The target is a DUF3768 domain-containing protein from Alphaproteobacteria.

Target sequence: MDEDSVTKIRQLNDHARCNFADCQIVLTRAVQKLENLDCLFTQIQQFDVFTQANDPYGEHDFGSLRFAGETIFWKIDYYDLDRRNHSPDPSDPNVTARVLTIMLGEEY

Starting nanobody, numbered sequentially: QVQLQESGGGLVQAGGSLRLSCAASGIIPRVKGMAWYRQTPGKQRERIAIITLDGNISYVDSVKGRFTISRDDAKNTMYLQMNSLIPEDTAVYYCNLWILDGELLLLFWGRGTQVTVSS

Backbone model:
């Protein structure tokens, strides 16, 4: 994947995460039980701790944070529009359905 | 694929009223609930009103008595009636929809509509 495609993917992922827009947000049952979910959503939207270790391909598609005594993971997956298979081109939103999943670290 | 479309935003003078609409398309809902959020730049997105499938309604204190959430199941549309608007109500307003799929909760947000209240 060339650098232009990675940059586009990162921009689309940042847009989806920062705005909760143009993606489907999914909460696992364990996350549903947490108090103050609006605060958790804000922390995910404001997440900016991307390093070579946790984001080696620069896509901004995964992160980890502490919330309410729990380790929370968030992850963006790229599906085709029917959500049956991987997207044929994650840099093209016209053929990609983005899903942002919020889960406990132990569920990953 | 679910799409949410907000409408009814705009510029209004303080003391005025607006009615926001949120139309859902592309779903045959097993909707658990619907909500309105708002966000000003640099601030946390705040859930201001919620209506559940069983008809329970809740508001944050800052909008109680001024805002009314409702829904029209026949039109797959949710509304936010906003009365007695004040400049502090200026924000982007987002509608939100909850669906259960097995044990997962799927949340859908619209792209937002700007409400600006001038003095």

All structures and binding outcomes here are computed, and none has been tested experimentally.

## Step 1

Do methionine in place of the nanobody's Leu104, arginine in place of Leu107 and isoleucine in place of Phe108 improve binding over the starting design?

Result: No, predicted binding declines sharply. These CDR3 residues originally lie against the target's Val26 and Thr28 (Leu104), Ile25, Leu27 and Phe41 (Leu107), and Gln24 (Phe108). The variant cannot be placed reliably. A charge in Leu107's hydrophobic site is a plausible cause, though no edit is isolated.

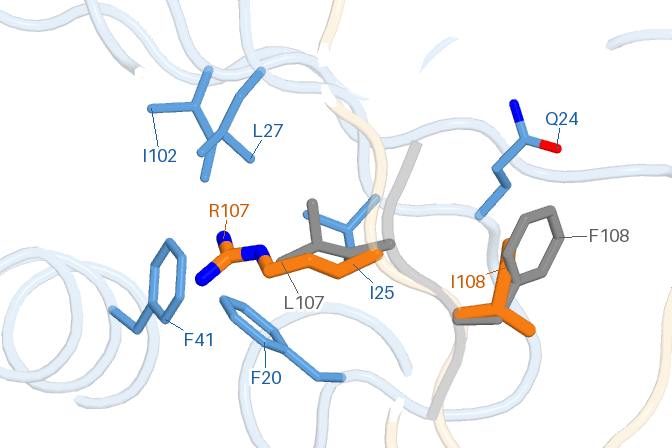
Arginine at 107 and isoleucine at 108 overlaid on the earlier pose near target Gln24, Ile25, Leu27 and Phe41, with old side chains gray, new ones orange and target residues blue. These views use one predicted model apiece and draw its polar contacts as dashes; the description keeps to bonds found in a majority of the models.

## Step 2

Would one expect glutamine in place of CDR3's Trp98 to weaken binding?

Result: No, much better binding is expected, and this becomes the running best. Neither residue steadily touches the target, so the effect is probably indirect. In the framework, Arg45 and Arg47 gain backbone hydrogen bonds to the target's Thr42 and Asp38 respectively, while Tyr37 loses its hydrogen bond to Asp38.

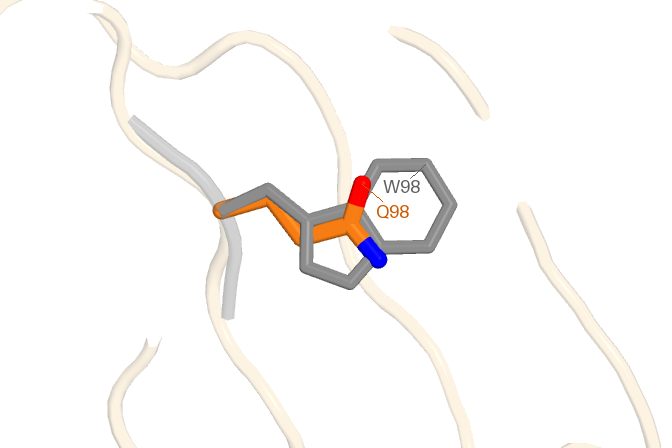
Glutamine in place of Trp98, with no target residue close enough to show.

## Step 3

Does proline in place of CDR3's Leu105 give the target a stronger partner than the running best?

Result: No, a far weaker one is predicted. Leu105 pairs its backbone with the target's Leu27 and rests against Leu27 and Gln32. Proline lacks an amide hydrogen and fits strands poorly, which may explain why no dependable complex emerges.

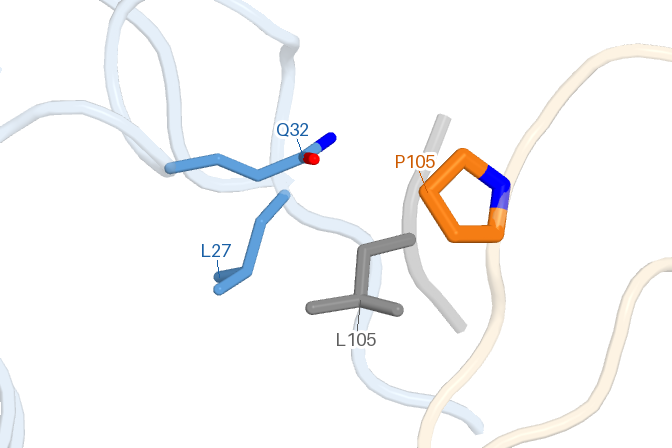
Proline at 105 overlaid on the earlier pose, beside target Leu27 and Gln32.

## Step 4

Which binds more tightly: the running best, or a variant with alanine in place of Gly33 and asparagine in place of Leu106?

Result: The variant, by prediction, and both edits carry forward. In CDR3, Leu106 touches the target's Gln24 and Val26. Asn106 gives up Val26 but adds a hydrogen bond to Gln24, a natural pairing of amides. CDR1 position 33 has no steady contact either way, but may still contribute.

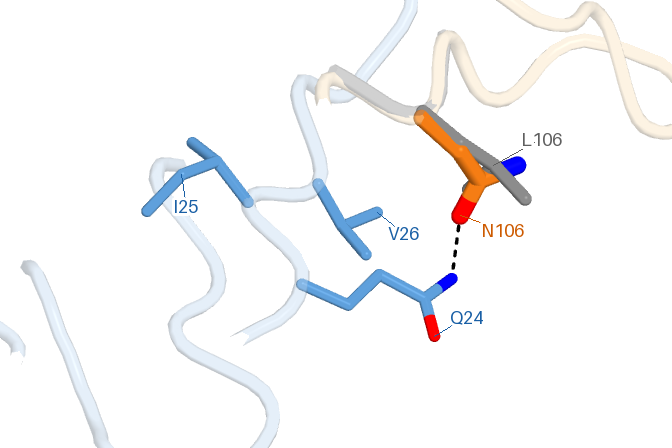
Asparagine in place of Leu106, with target Gln24, Ile25 and Val26.

## Step 5

Is the effect on affinity positive, negative or null with glutamate in place of the nanobody's Pro29, aspartate in place of Ser58 and arginine in place of Leu100?

Result: Positive, as modelled, and all three join the running best. Positions 29 (CDR1) and 58 (CDR2) make no lasting contact before or after. In CDR3, Leu100 only grazes the target's Gln32, and Arg100 has no steady partner. The contacts do not explain the gain.

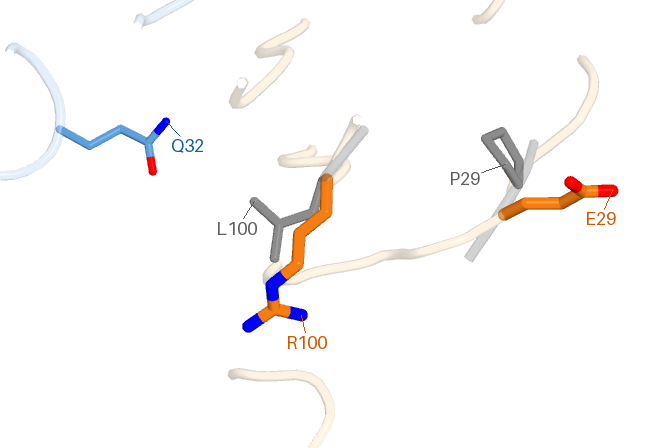
Arginine at 100 and glutamate at 29, with target Gln32.

## Step 6

Should glutamine in place of CDR3's Glu103 go into an affinity-maturation round?

Result: Optional; predicted binding seems unaffected, and Glu103 stays. Glutamine keeps the backbone hydrogen bond to the target's Gln32 but loses the salt bridge and packing with its Arg29. Framework Trp109 also slips off target Ile25. The salt bridge therefore appears dispensable.

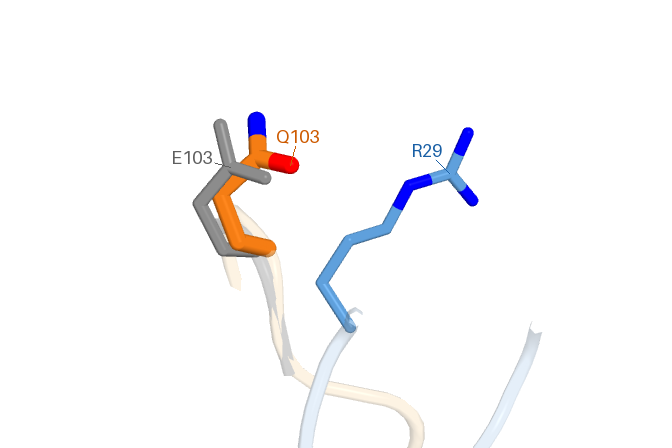
Glutamine in place of Glu103, with target Arg29.

## Step 7

Compared with the running best, does phenylalanine in place of both Leu105 and Leu107 improve binding?

Result: No, computed binding falls steeply. Both keep their backbone pairing, and Phe107 retains leucine's neighbours, but Phe105 leans on the target's Arg29 instead of Leu27. The nanobody's Glu103 trades its Arg29 packing and Gln32 bond for a backbone bond with Arg29. The rings may be too bulky to sit as the leucines do.

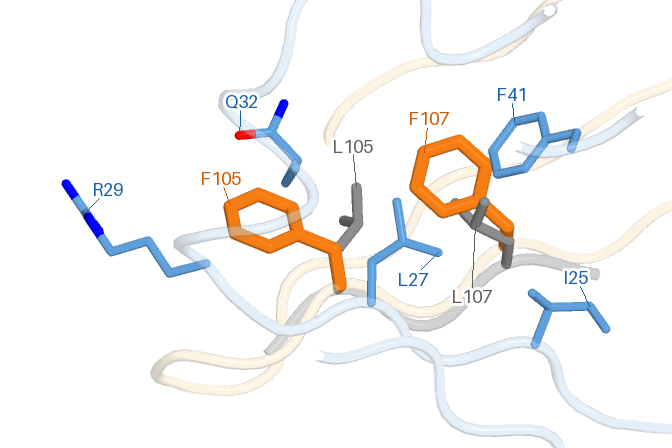
Phenylalanines at 105 and 107, with target Ile25, Leu27, Arg29, Gln32 and Phe41.

## Step 8

Would glycine in place of the nanobody's Ala33 and isoleucine in place of Leu104 be expected to weaken binding?

Result: Yes, predicted binding is weaker. Ile104 keeps the target's Val26 but loses Thr28, and the nanobody's Leu107 stops packing against target Ile25. Position 33 still has no steady contact. Isoleucine's branching near the backbone, glycine's flexibility, or both could be responsible.

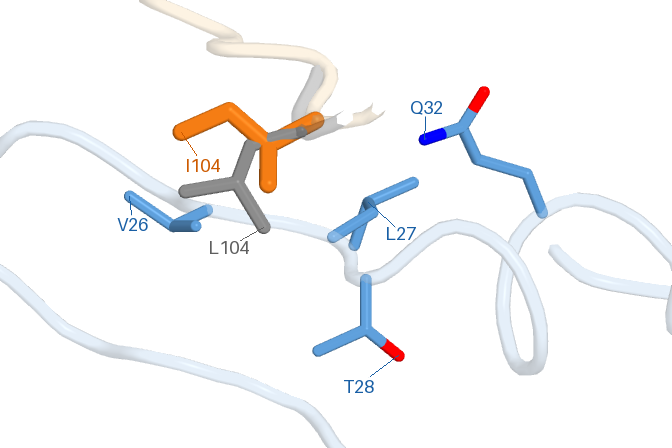
Isoleucine in place of Leu104, with target Val26, Leu27, Thr28 and Gln32.

## Step 9

Does lysine in place of Leu105 make the nanobody a stronger partner?

Result: No, a weaker one is predicted. Lysine preserves the backbone bond to the target's Leu27 and still lies against Leu27 and Gln32, so the contacts alone do not explain the loss. Its long chain may partly imitate leucine while bringing an unwelcome charge near a hydrophobic surface.

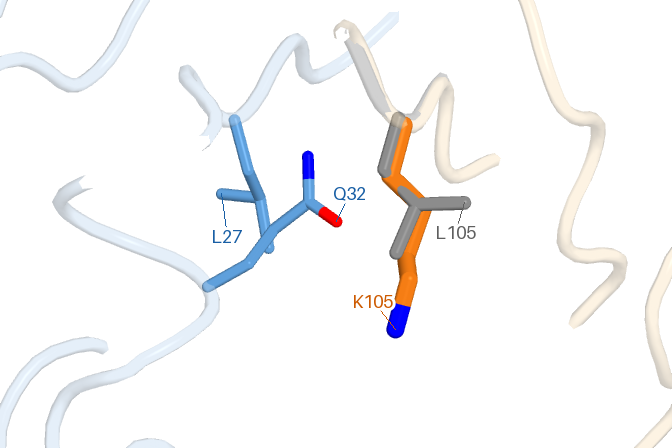
Lysine in place of Leu105, with target Leu27 and Gln32.

## Step 10

Compare the running best with a variant carrying arginine in place of Leu105 and methionine in place of Leu107: which binds more tightly?

Result: The running best, by a wide predicted margin. Backbone pairing survives, but position 105 loses its packing against the target's Leu27, and position 107 against Ile25. This suggests that strand pairing needs support from closely fitting hydrophobic side chains.

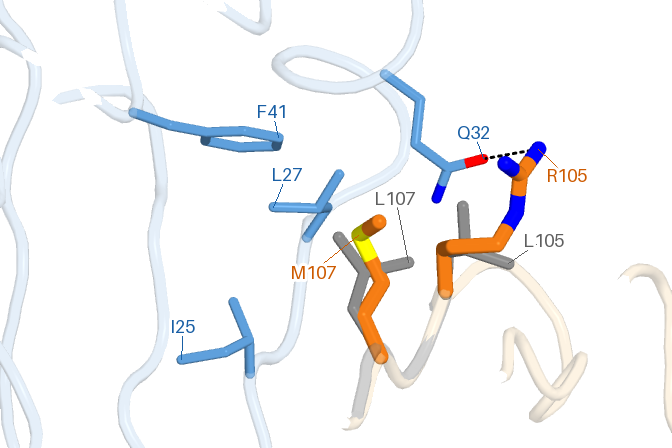
Arginine at 105 and methionine at 107, with target Ile25, Leu27, Gln32 and Phe41.

## Step 11

Is the effect of glutamine in place of the nanobody's Asn106 positive, negative or null?

Result: Negative for predicted affinity. Both amides touch and hydrogen-bond to the target's Gln24, so the contacts leave the difference unexplained. Glutamine's extra methylene may make the same bond costlier to hold in position.

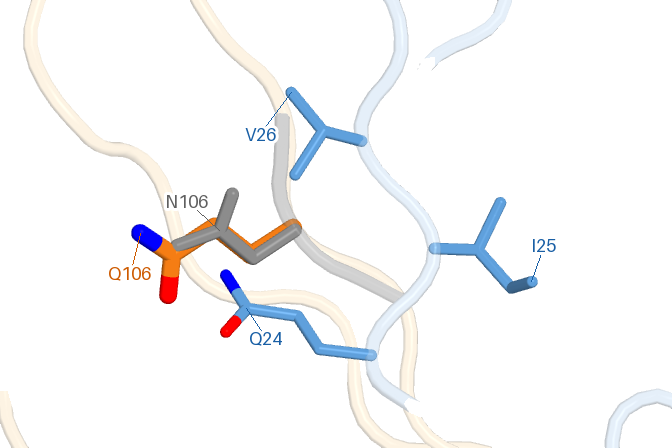
Glutamine in place of Asn106, with target Gln24, Ile25 and Val26.

## Step 12

Should glycine in place of Leu105 and leucine in place of Asn106 go into the nanobody's affinity maturation?

Result: No; together they greatly undermine modelled binding. Gly105 keeps the backbone bond but has no side chain to cover the target's Leu27 and Gln32. Leu106 regains target Val26 and loses the Gln24 hydrogen bond. In the framework, Gln44 shifts from target Asp38 to Thr42, and Trp109 leaves target Ile25. Both edits may contribute.

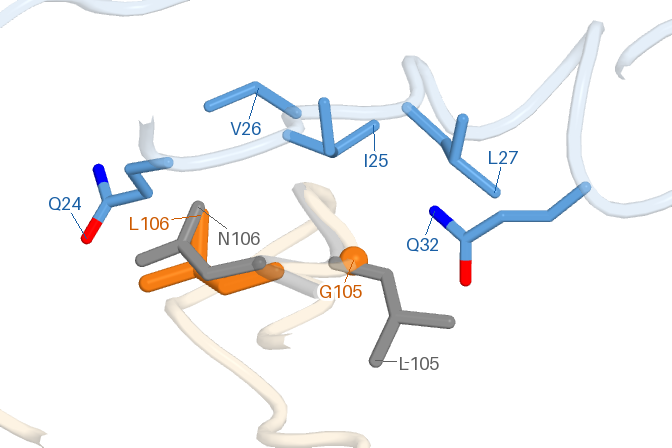
Glycine at 105 and leucine at 106, with target Gln24 through Leu27 and Gln32.

## Step 13

Does binding improve with phenylalanine in place of CDR3's Glu103, glutamine in place of Leu104 and proline in place of Leu107?

Result: No, predicted binding drops greatly. The original residues engage the target's Ile25 through Arg29, along with Gln32 and Phe41, whereas the variant finds no convincing placement. Proline could break the backbone pairing with Ile25, but this step cannot separate the edits.

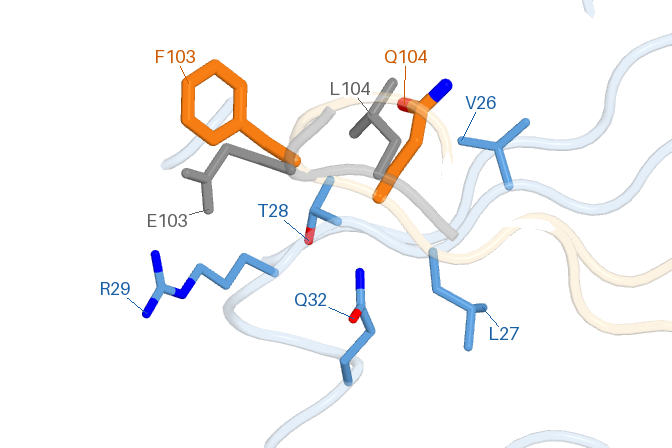
Phenylalanine at 103 and glutamine at 104 overlaid on the earlier pose, with target Val26 through Arg29 and Gln32.

## Step 14

Would one expect proline in place of Leu107, on its own, to bind less well than the running best?

Result: Yes, binding is expected to be far weaker. This edit alone leaves the bound arrangement uncertain. Proline probably disrupts the backbone pairing with the target's Ile25 and cannot fill leucine's place among Ile25, Leu27 and Phe41.

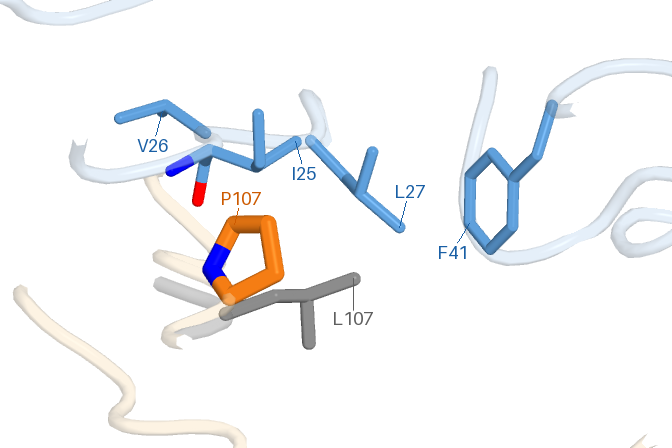
Proline at 107 overlaid on the earlier pose, with target Ile25, Val26, Leu27 and Phe41.

## Step 15

Do glutamine in place of Leu105 and tyrosine in place of Leu107 make the nanobody a stronger partner?

Result: No, a much weaker one is predicted. Backbone pairing persists and Tyr107 keeps leucine's neighbours, but Gln105 no longer packs against the target's Leu27. The nanobody's Glu103 swaps packing against target Arg29 for a backbone bond. Polarity at 105, bulk at 107, or both may spoil the fit.

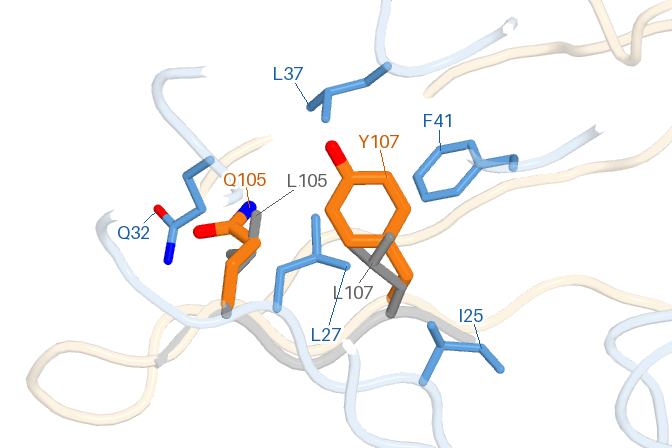
Glutamine at 105 and tyrosine at 107, with target Ile25, Leu27, Gln32, Leu37 and Phe41.

## Step 16

Which binds more tightly: the running best, or a variant with glycine in place of CDR1's Glu29?

Result: Neither; their predictions look equivalent, and Glu29 stays. Neither residue holds a contact with the target. Elsewhere, the nanobody's Arg100 gains a hydrogen bond to target Gln32, while its Leu107 loses packing against target Ile25. The glutamate side chain seems unnecessary.

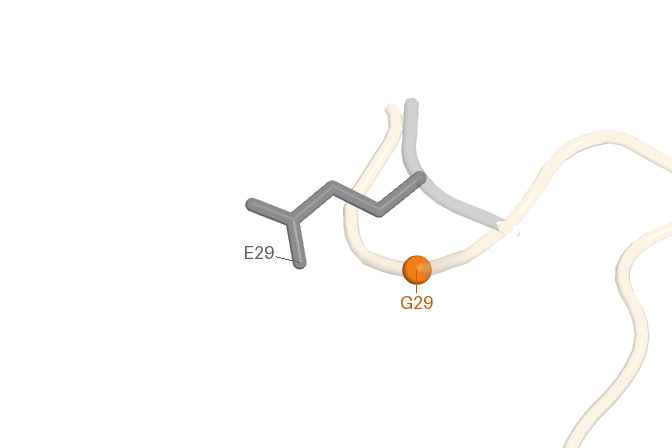
Glycine in place of Glu29, with no target residue close enough to show.

## Step 17

Is the effect of tyrosine in place of the nanobody's Leu104 positive, negative or null?

Result: About null for computed affinity, so Leu104 stays. Tyrosine covers the target's Val26 and Thr28 as leucine does, and framework Gln1 gains a hydrogen bond to target Arg83. This position apparently has room for a ring.

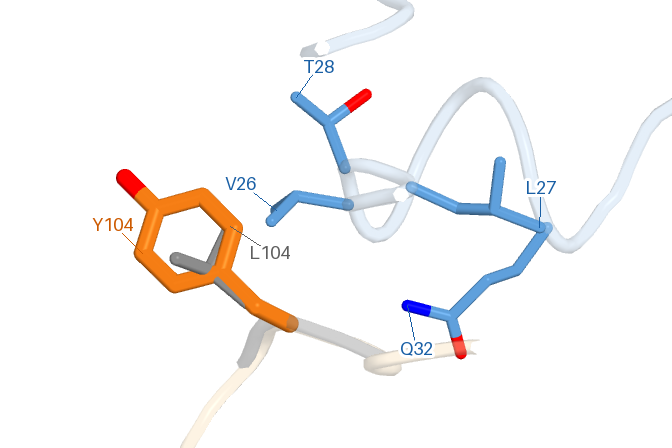
Tyrosine in place of Leu104, with target Val26, Leu27, Thr28 and Gln32.

## Step 18

Should alanine in place of CDR3's Leu104 and proline in place of Phe108 go into an affinity-maturation round?

Result: No; they severely undermine predicted binding. Leu104 covers the target's Val26 and Thr28, and Phe108 meets its Gln24, but the variant yields no trustworthy complex. Alanine may be too short, and proline may distort the strand beside Leu107. Neither is tested alone.

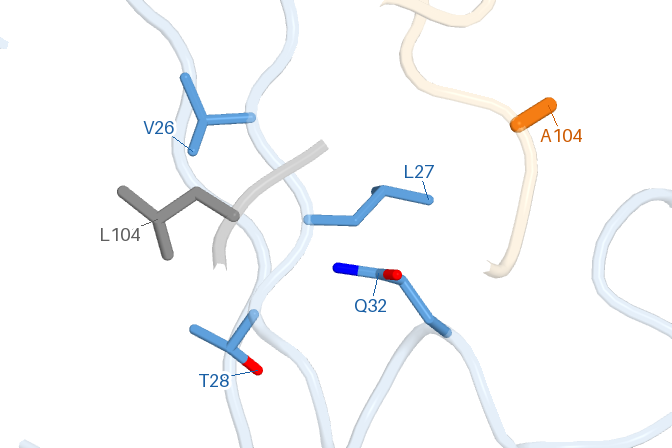
Alanine at 104 overlaid on the earlier pose, with target Val26, Leu27, Thr28 and Gln32.

## What this target wants

The overall best is the design from step 5, predicted to bind far better than the start, with a confidently modelled interface. It carries Glu29, Ala33, Asp58, Gln98, Arg100 and Asn106.

Final sequence: QVQLQESGGGLVQAGGSLRLSCAASGIIERVKAMAWYRQTPGKQRERIAIITLDGNIDYVDSVKGRFTISRDDAKNTMYLQMNSLIPEDTAVYYCNLQIRDGELLNLFWGRGTQVTVSS

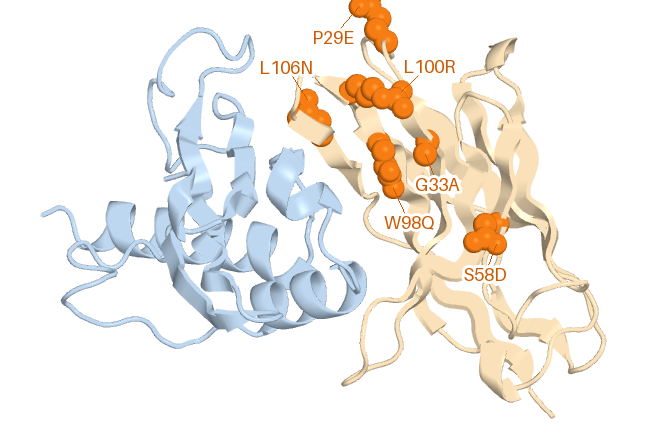
The final complex, with the target pale blue, the nanobody pale orange and side chains that differ from the start as orange spheres.

The predictions favor a CDR3 strand whose positions 105 and 107 pair with the backbone of the target's Leu27 and Ile25. Leucine suits both, covering the hydrophobic patch of target Ile25, Leu27 and Phe41. Position 106 favors asparagine over glutamine beside target Gln24. Position 104 accepts leucine or tyrosine across target Val26 and Thr28, and position 103 accepts glutamate or glutamine.

The framework extends the interface: Trp109 lies against the target's Phe20, Ile25 and Phe41, Arg111 forms a salt bridge with its Asp22, and Arg45 and Arg47 hydrogen-bond to its helices. Glutamine is strongly favored over tryptophan at nanobody position 98, despite making no steady contact.

The predictions disfavor proline in the pairing strand and positive charge at 105. Every variant that replaces Leu105 or Leu107 fares worse, although the aromatic, neutral polar, methionine and glycine replacements appear only in combinations.